Researcher: How does a helical binder cover a patch of beta sheet where exposed methionines and tyrosines lie among charged and polar groups? That is the problem posed by the Gnk2-homologous domain of putative cysteine-rich repeat secretory protein 19 from Arabidopsis thaliana.

The target sequence is: YLHHKCVVNQGKYKPGSKYEKSLDDIIQSFSNKDKDSYGFRTGYSMKAYGKEPDMVSITYQCRIDSRGPKCQSCVVTAGYELLRKRCPRYKEAIIWYDQCLVEFSSLDT

The starting minibinder, 83 residues long, is: MKSIAEIIQEIIERLESDDDDVEELLKELKKQIKDKDFFDSVKLIANQARKAKKKKDKKLFPKLIKLLKKAINLVEAGSALSQ

The two are predicted to dock like this:
């Protein structure tokens, strides 16, 4: 863990909302993926889900020397930390680890 | 052969023009992107941008374009990783 930022001006989501469930489902999906999935092998991906106004996007990037299983491990850990511990209920946030970064964004105006 | 970043940029240009038919570009993009989540996300964002344009939603459309530009930045950062 290096740093995180909870983006205040994008607002918060309600506990139990469809937005929270979508974020949680995407974060959990990272642990269920094959270690050799293309996003972890290339070292980046974007996963968008839902429709306006409930649309969420999650992006990750990994260091070149942390692709594959190391990327998955970092992204799973970082995503959980960001969602549950560092920036709970924030619609937009980012977290930096030495091996990766994870960011989630809202399309809410 | 066009790169992933170039194809997404062409999609953005089509969405910002009077001709917003991006289906052929999405078919080409599907051949290039092996990461299904990444492709499905770009397709979803592009289709939502077409809907926002038809509704003349001046707040949502620029945000969807910004997300497509973020996808380009991810691809370009990934291509530079061997430096």
């Amino acid at each position: 863990y290096l740093h995180h930022k909870c983006v205040v001006n994008q607002g918060k989501y309600k506990p139990g909302s469809k937005y929270e469930k979508s974020l949680d489902d995407i974060i959990q999906s990272f642990s269920n993926k094959d270690k050799d999935s293309y996003g972890f092998r290339t070292g980046y991906s974007m996963k968008a889900y839902g429709k306006e106004p409930d649309m969420v996007s999650i992006t990750y990037q990994c260091r070149i020397d942390s692709r594959g299983p190391k990327c998955q491990s970092c992204v799973v850990t970082a995503g959980y930390e960001l969602l549950r511990k560092r920036c709970p209920r924030y619609k937009e946030a980012i977290i930096w680890y030495d091996q990766c970064l994870v960011e989630f964004s809202s399309l809410d105006t | 052969m066009k790169s992933i970043a170039e194809i997404i940029q062409e999609i953005i240009e089509r969405l910002e023009s009077d001709d917003d038919d991006v289906e052929e570009l999405l078919k080409e993009l599907k051949k290039q992107i092996k990461d299904k989540d990444f492709f499905d996300s770009v397709k979803l964002i592009a289709n939502q941008a077409r809907k926002a344009k038809k509704k003349k939603d001046k707040k949502l459309f620029p945000k969807l374009i910004k997300l497509l530009k973020k996808a380009i930045n991810l691809v370009e950062a990934g291509s530079a990783l061997s430096q």

Modeller: Every structure and outcome here is computed, and none comes from a binding experiment. The binder presents helices 3 and 4 and the loop before helix 3. Its F38 and L74 rest against target Y44 and M46, while its D37 and K70 form salt bridges with target K33 and E103, respectively. Each step is compared with the parent, the best design so far.

Researcher: What comes of Q48L in helix 3, with K63N and S82N in helix 4?

Modeller: The variant outperforms the start in silico and becomes the parent. L48 settles against target M55, which glutamine only grazed, and N82 gains a hydrogen bond to target R67. N63 gives up lysine's contacts with target L107 and D108. The gains plausibly outweigh the losses, but no single replacement can take the credit.

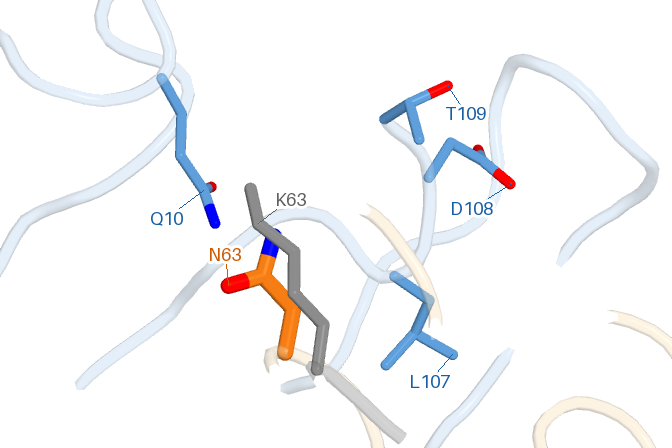
K63N beside target Q10, L107, D108 and T109, with the old side chain gray, the new one orange and target residues blue. Each close-up shows one of several predicted models, with close polar atoms joined by dashes; the text follows the consensus of the predictions, so the two can differ.

Researcher: And K59Q with K70S, both in helix 4?

Modeller: That pair underperforms badly in silico, and no reliable binding arrangement emerges. Binder K59 had no lasting contact, whereas K70 lay against target M46 and paired with E103. Serine offers neither the reach nor the charge, making it the likelier cause.

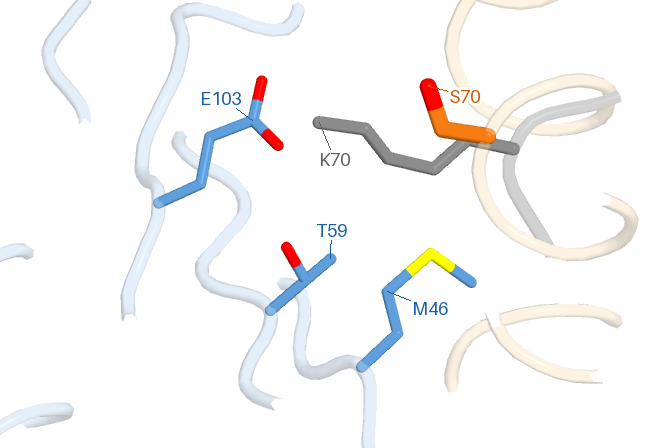
K70S with target M46, T59 and E103.

Researcher: What about I8R, in helix 1?

Modeller: Alone, it underperforms by a wide margin in silico, leaving the binder's placement uncertain. I8 had no stable target contact, so the interface offers no explanation. Arginine may disturb the binder's own hydrophobic packing.

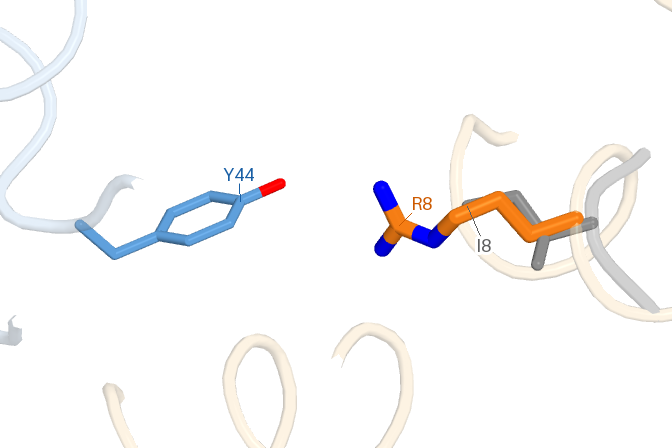
I8R, shown with target Y44.

Researcher: How do D37Q and L44N in helix 3 fare with G78M in helix 4?

Modeller: They underperform severely in silico, with no dependable complex. In the parent, D37 pairs with target K33 and K47, L44 touches target M55, and G78 skims target Y44 and R67. Lost charge, lost hydrophobic contact or added bulk could each be responsible.

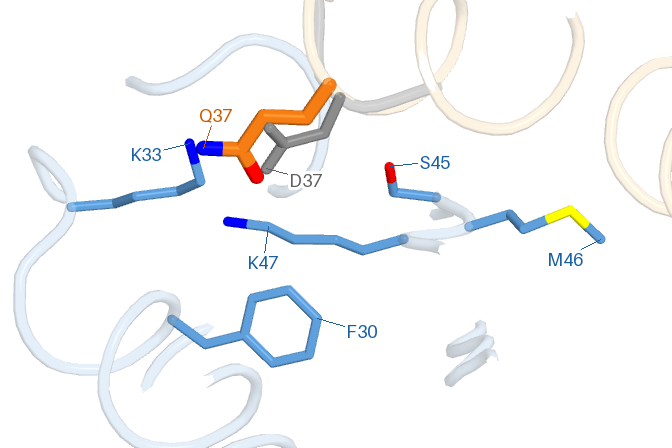
D37Q, overlaid on the parent's pose, with target K33, S45, M46 and K47.

Researcher: What does L81Q do, near the end of helix 4?

Modeller: It outperforms the parent in silico and is carried forward. Leucine only brushed target C62, I64 and R67. Glutamine lies against I64 and hydrogen-bonds to its backbone, which suggests that an amide suits the exposed main chain of this target loop.

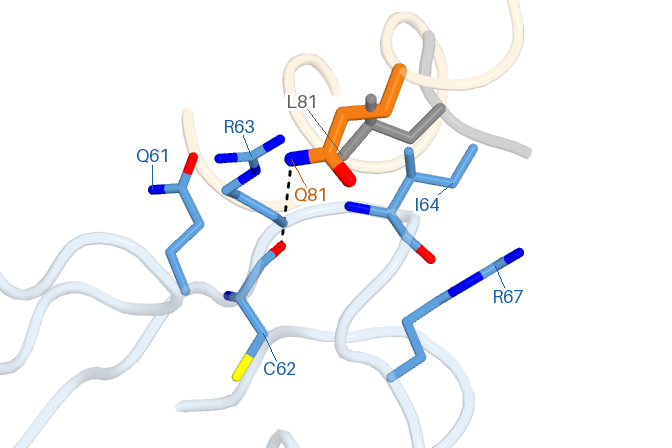
L81Q with target C62, R63, I64 and R67.

Researcher: Suppose D37E and L48A come with A77V in helix 4?

Modeller: In silico, this step underperforms. E37 keeps the salt bridge to target K47 but loses the one to K33, so charge alone seems insufficient. A48 scarcely reaches target M55, where leucine sat, and V77 only skims target Q61, as alanine did. Binder Q81 also loses its hydrogen bond.

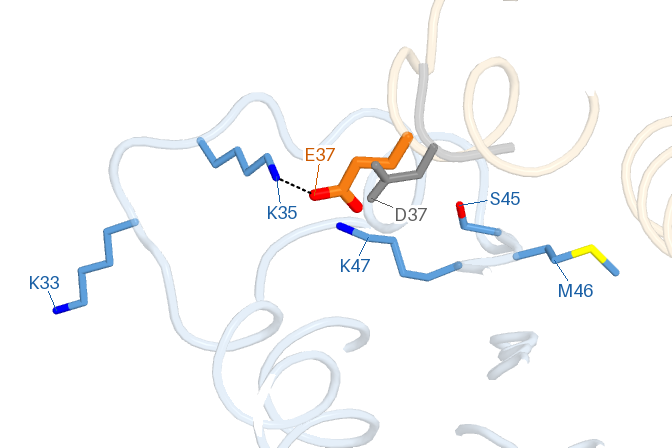
D37E among target K33, K35 and K47.

Researcher: How about I45M in helix 3, plus A71S and Q81K in helix 4?

Modeller: The combination underperforms heavily in silico and cannot be placed with confidence. Binder I45 and A71 lay at the fringe of target M46, while Q81 bonded to the backbone of target I64. Removing that amide may matter, though so may altered packing within the binder.

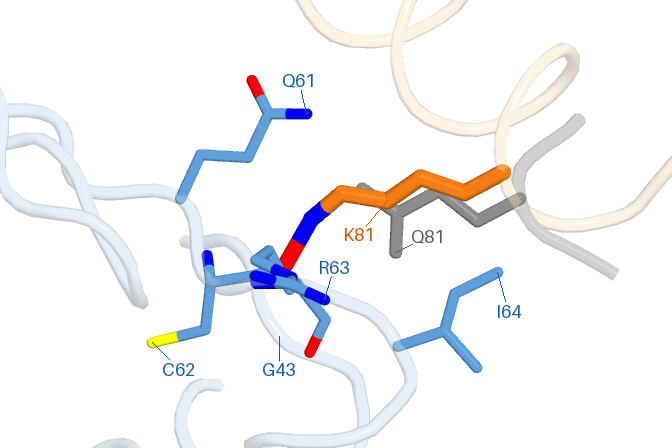
Q81K beside target Q61, C62, R63 and I64.

Researcher: What happens with K59R, L60M and L74H, all in helix 4?

Modeller: They greatly underperform the parent in silico. L74 covered target Y44, M46, T59 and Q61; histidine keeps Y44 and hydrogen-bonds to Q61 but leaves the others. R59 loosens its contact with target T109, and M60 shifts there from D108. Trading broad nonpolar coverage for a polar bond looks costly, although it is not isolated.

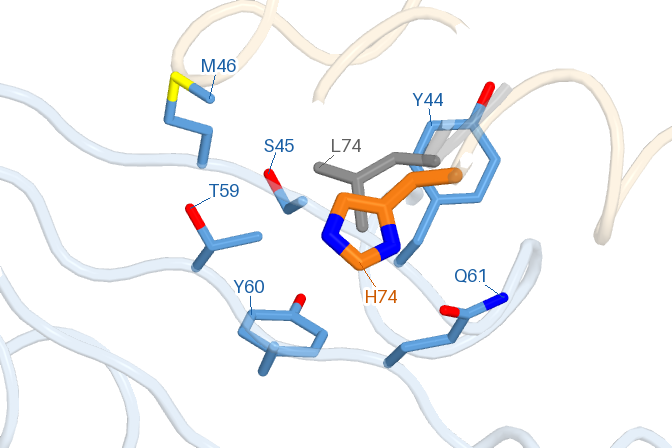
L74H with target Y44, M46, T59 and Q61.

Researcher: And L64N with G78A, in the same helix?

Modeller: This pair outperforms in silico, and both replacements join the parent. Alanine's methyl group meets target Y44, which glycine hardly reached, while N64 stays as marginal to target L107 as leucine was. Elsewhere, binder I45 and L48 gain contact with L107, and binder K51 pairs with target E52. Alanine may also steady the helix, but the replacements' contributions cannot be separated.

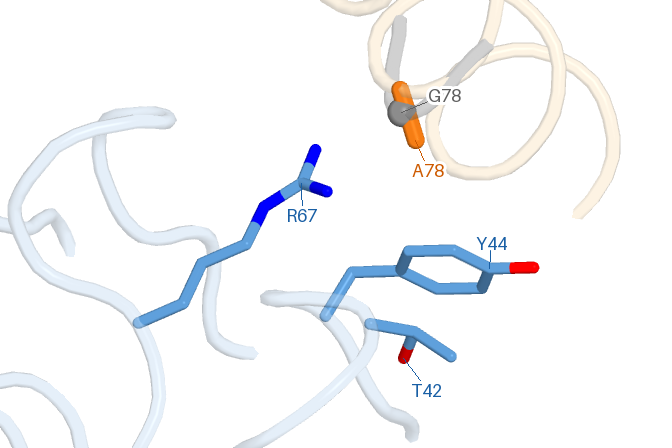
G78A near target T42, Y44 and R67.

Researcher: What does N63M do by itself?

Modeller: It underperforms in silico. In the current parent, N63 hydrogen-bonds to the backbone of target S106. Methionine instead leans on target L107 and D108, and that packing apparently fails to repay the lost bond.

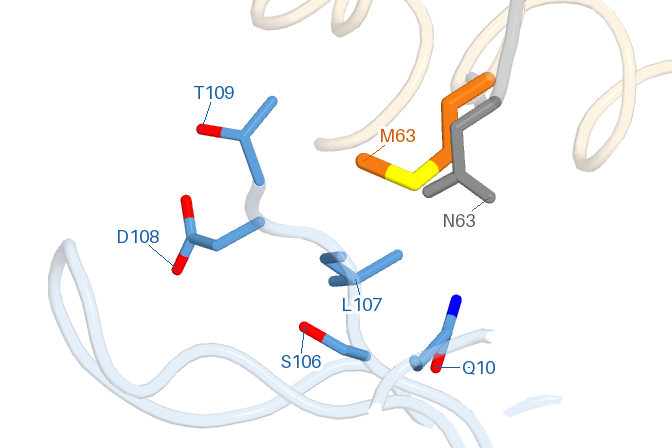
N63M alongside target S106, L107 and D108.

Researcher: What of K70L together with Q81F?

Modeller: The variant underperforms sharply in silico. L70 still touches target M46 and T59, and F81 still touches target I64, but the salt bridge to E103 and the hydrogen bond to I64 disappear. Since the packing partners remain, the polar interactions seem important at one or both positions.

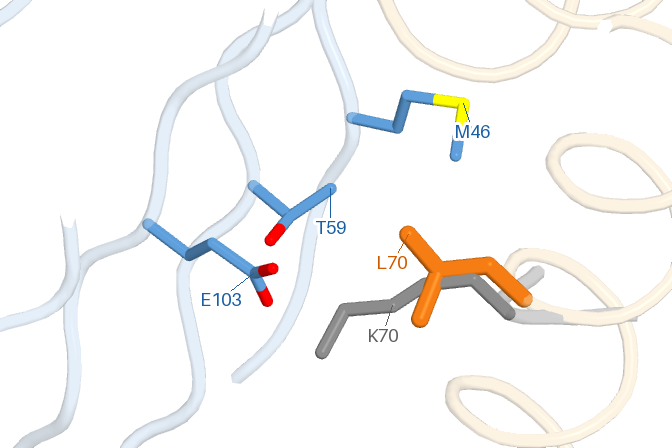
K70L with target M46, T59 and E103.

Researcher: How does F38V in helix 3 combine with L74I?

Modeller: Together they underperform in silico. F38 spanned target Y44, S45 and M46, a stretch the smaller valine hardly reaches. I74 picks up S45 and M46 but leaves target Q61, while binder V75 and A78 come off Y44 and Q81 loses its hydrogen bond. Shape appears to count as well as hydrophobicity.

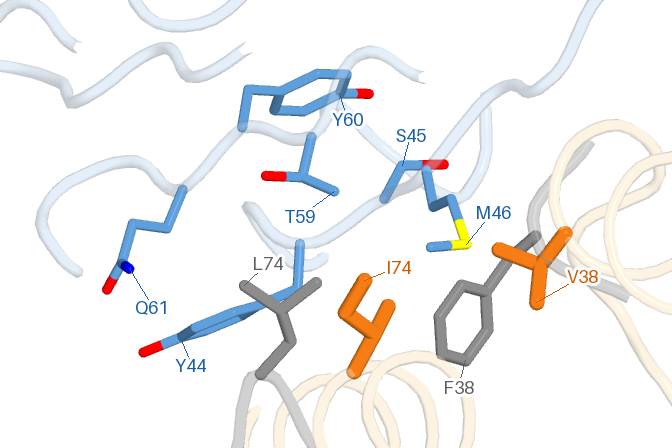
L74I and F38V over target Y44, S45, M46, T59 and Q61.

Researcher: Where do L48M, L60M and, in helix 4, K66G lead?

Modeller: To a rough tie in silico, so the parent stays. M48 retains target M55 and L107 and adds E52, and M60 remains on target D108. G66 forfeits the salt bridge to target E92, and binder Q81 loses its hydrogen bond, while binder L44 gains packing. Gains and losses may cancel.

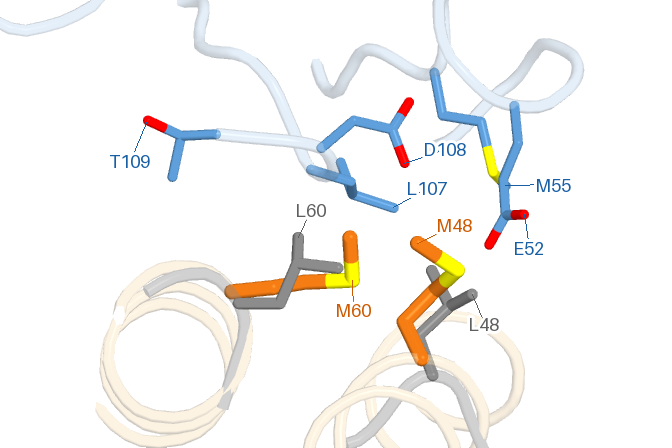
L48M and L60M with target E52, M55, L107 and D108.

Researcher: What about F38G, with L67K and N82W in helix 4?

Modeller: That step underperforms drastically in silico, without a trustworthy pose. It removes the ring lying on target Y44 through M46, puts a charge where leucine met target L107, and replaces the amide bonded to target R67. Any of these could hurt.

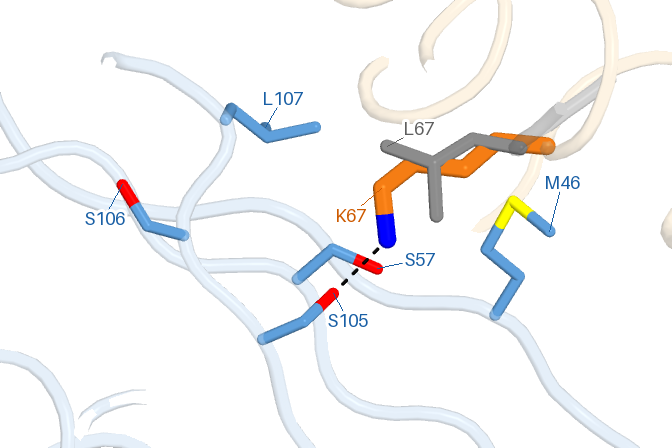
L67K near target M46, S57, S105 and L107.

Researcher: And D37W, L44F and L60H?

Modeller: These underperform the parent in silico. W37 contacts target I26, K47 and Y49 and bonds to the A48 backbone, but aspartate's salt bridges vanish. F44 adds target L107 and H60 adds T109, while binder F38, S41 and L48 each lose some packing. The larger rings may be displacing their neighbours.

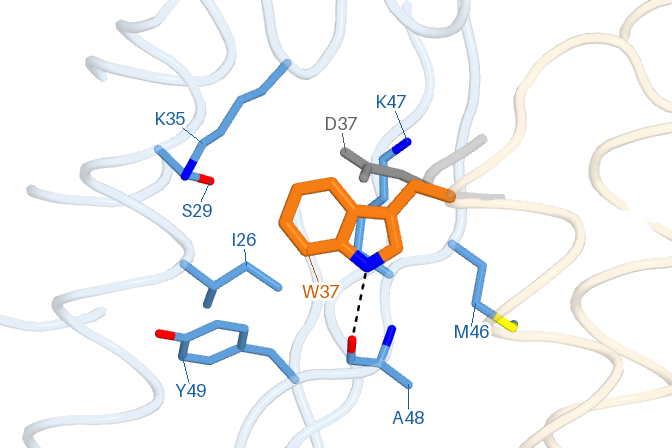
D37W with target I26, K47, A48 and Y49.

Researcher: How does the loop replacement D35S fare with K70R and L74F?

Modeller: The set underperforms by a long way in silico, and its docking is uncertain. Binder D35 had touched target Y38 and hydrogen-bonded to S45, which serine may not reproduce. R70 keeps the charge and F74 the hydrophobicity, but both are bulkier and might crowd the surface around target T59.

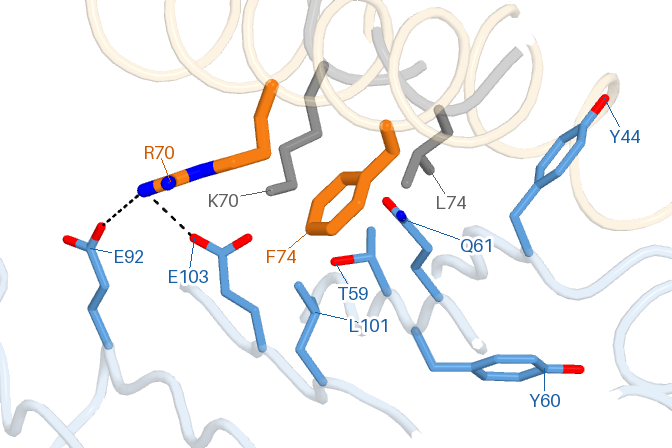
L74F and K70R with target Y44, T59, Q61 and E103.

Researcher: What does L60I change?

Modeller: It performs about level with the parent in silico and is not kept. Either isomer rests on target D108, suggesting some tolerance of shape here. Binder N64 gains a hydrogen bond to the target L107 backbone without evident benefit.

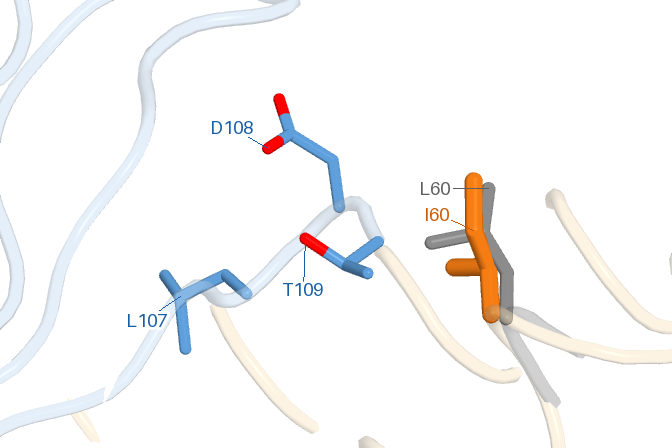
L60I beside target L107, D108 and T109.

Researcher: What follows from D35G with F38L?

Modeller: In silico the pair underperforms severely. G35 loses the hydrogen bond to target S45 and most contact with Y38. L38 keeps target Y44 but lets go of S45 and M46, and binder N82 no longer bonds to target R67. Both replacements withdraw from the same strand, which may explain the size of the drop.

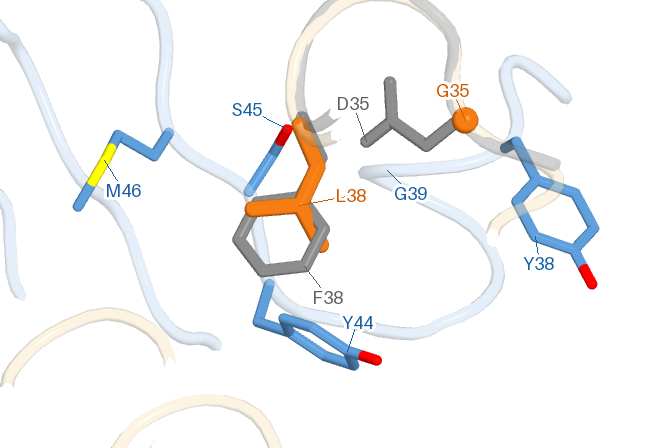
F38L and D35G with target Y38, Y44, S45 and M46.

Researcher: And D35L, with L44I and K51L in helix 3?

Modeller: They underperform greatly in silico, yielding no credible arrangement. Leucine cannot supply binder D35's hydrogen bond to target S45 or binder K51's salt bridge to target E52. I44 also changes the branching of a side chain that met target M55, so the cause remains unresolved.

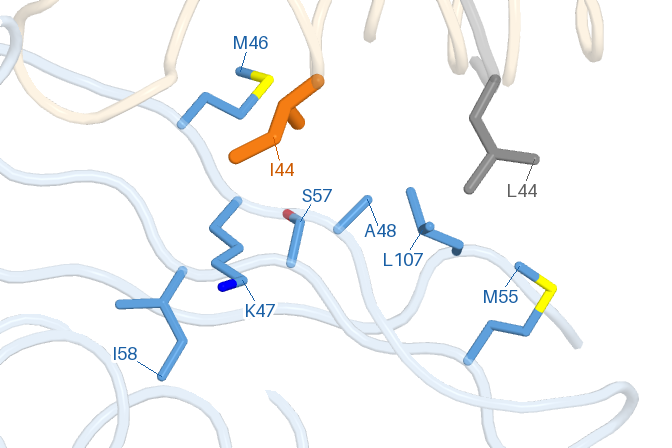
L44I, overlaid on the parent's pose, with target M46, A48, M55 and L107.

Researcher: Which design stands best overall?

Modeller: The one carrying Q48L, K63N, L64N, G78A, L81Q and S82N. It far outperforms the start in silico, and its interface is predicted with confidence.

Its sequence is: MKSIAEIIQEIIERLESDDDDVEELLKELKKQIKDKDFFDSVKLIANLARKAKKKKDKKLFPNNIKLLKKAINLVEAASAQNQ

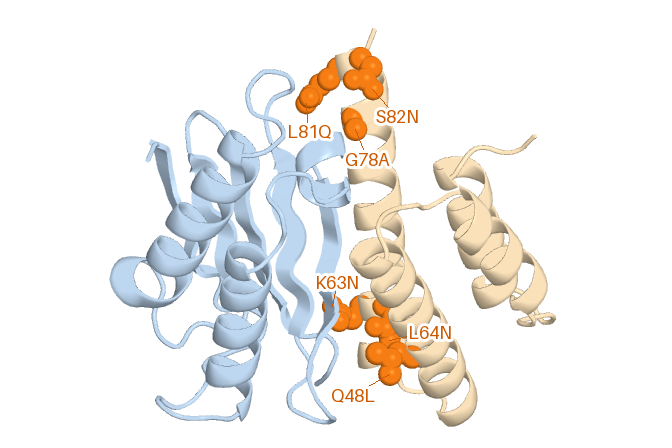
The final complex, with the target pale blue, the binder pale orange and side chains that differ from the start as orange spheres.

Researcher: What does this target want from a binder?

Modeller: The predictions favor a closely fitted nonpolar centre. That means phenylalanine at binder position 38 and leucine at 74 over the strands bearing target Y44, M46 and T59, with alanine at 78 beside Y44. Aliphatic side chains at binder 44, 45, 48 and 67 cover target M55 and L107.

Around that centre, they favor matched polar partners: aspartate at binder 35 for target S45, aspartate at 37 for K33 and K47, and lysine at 70 for E103. Amides at binder 63 and 81 meet target backbone, as does the unvaried S41, and another at 82 meets target R67. Single replacements support the choices at 63 and 81, while the other preferences rest on grouped replacements and modelled contacts.

Binder position 60 looks more forgiving. The predictions weigh against shrinking binder F38, reshaping L74, putting arginine at position 8, or exchanging the polar contacts at 35, 37, 63, 70 and 81 for hydrophobic bulk.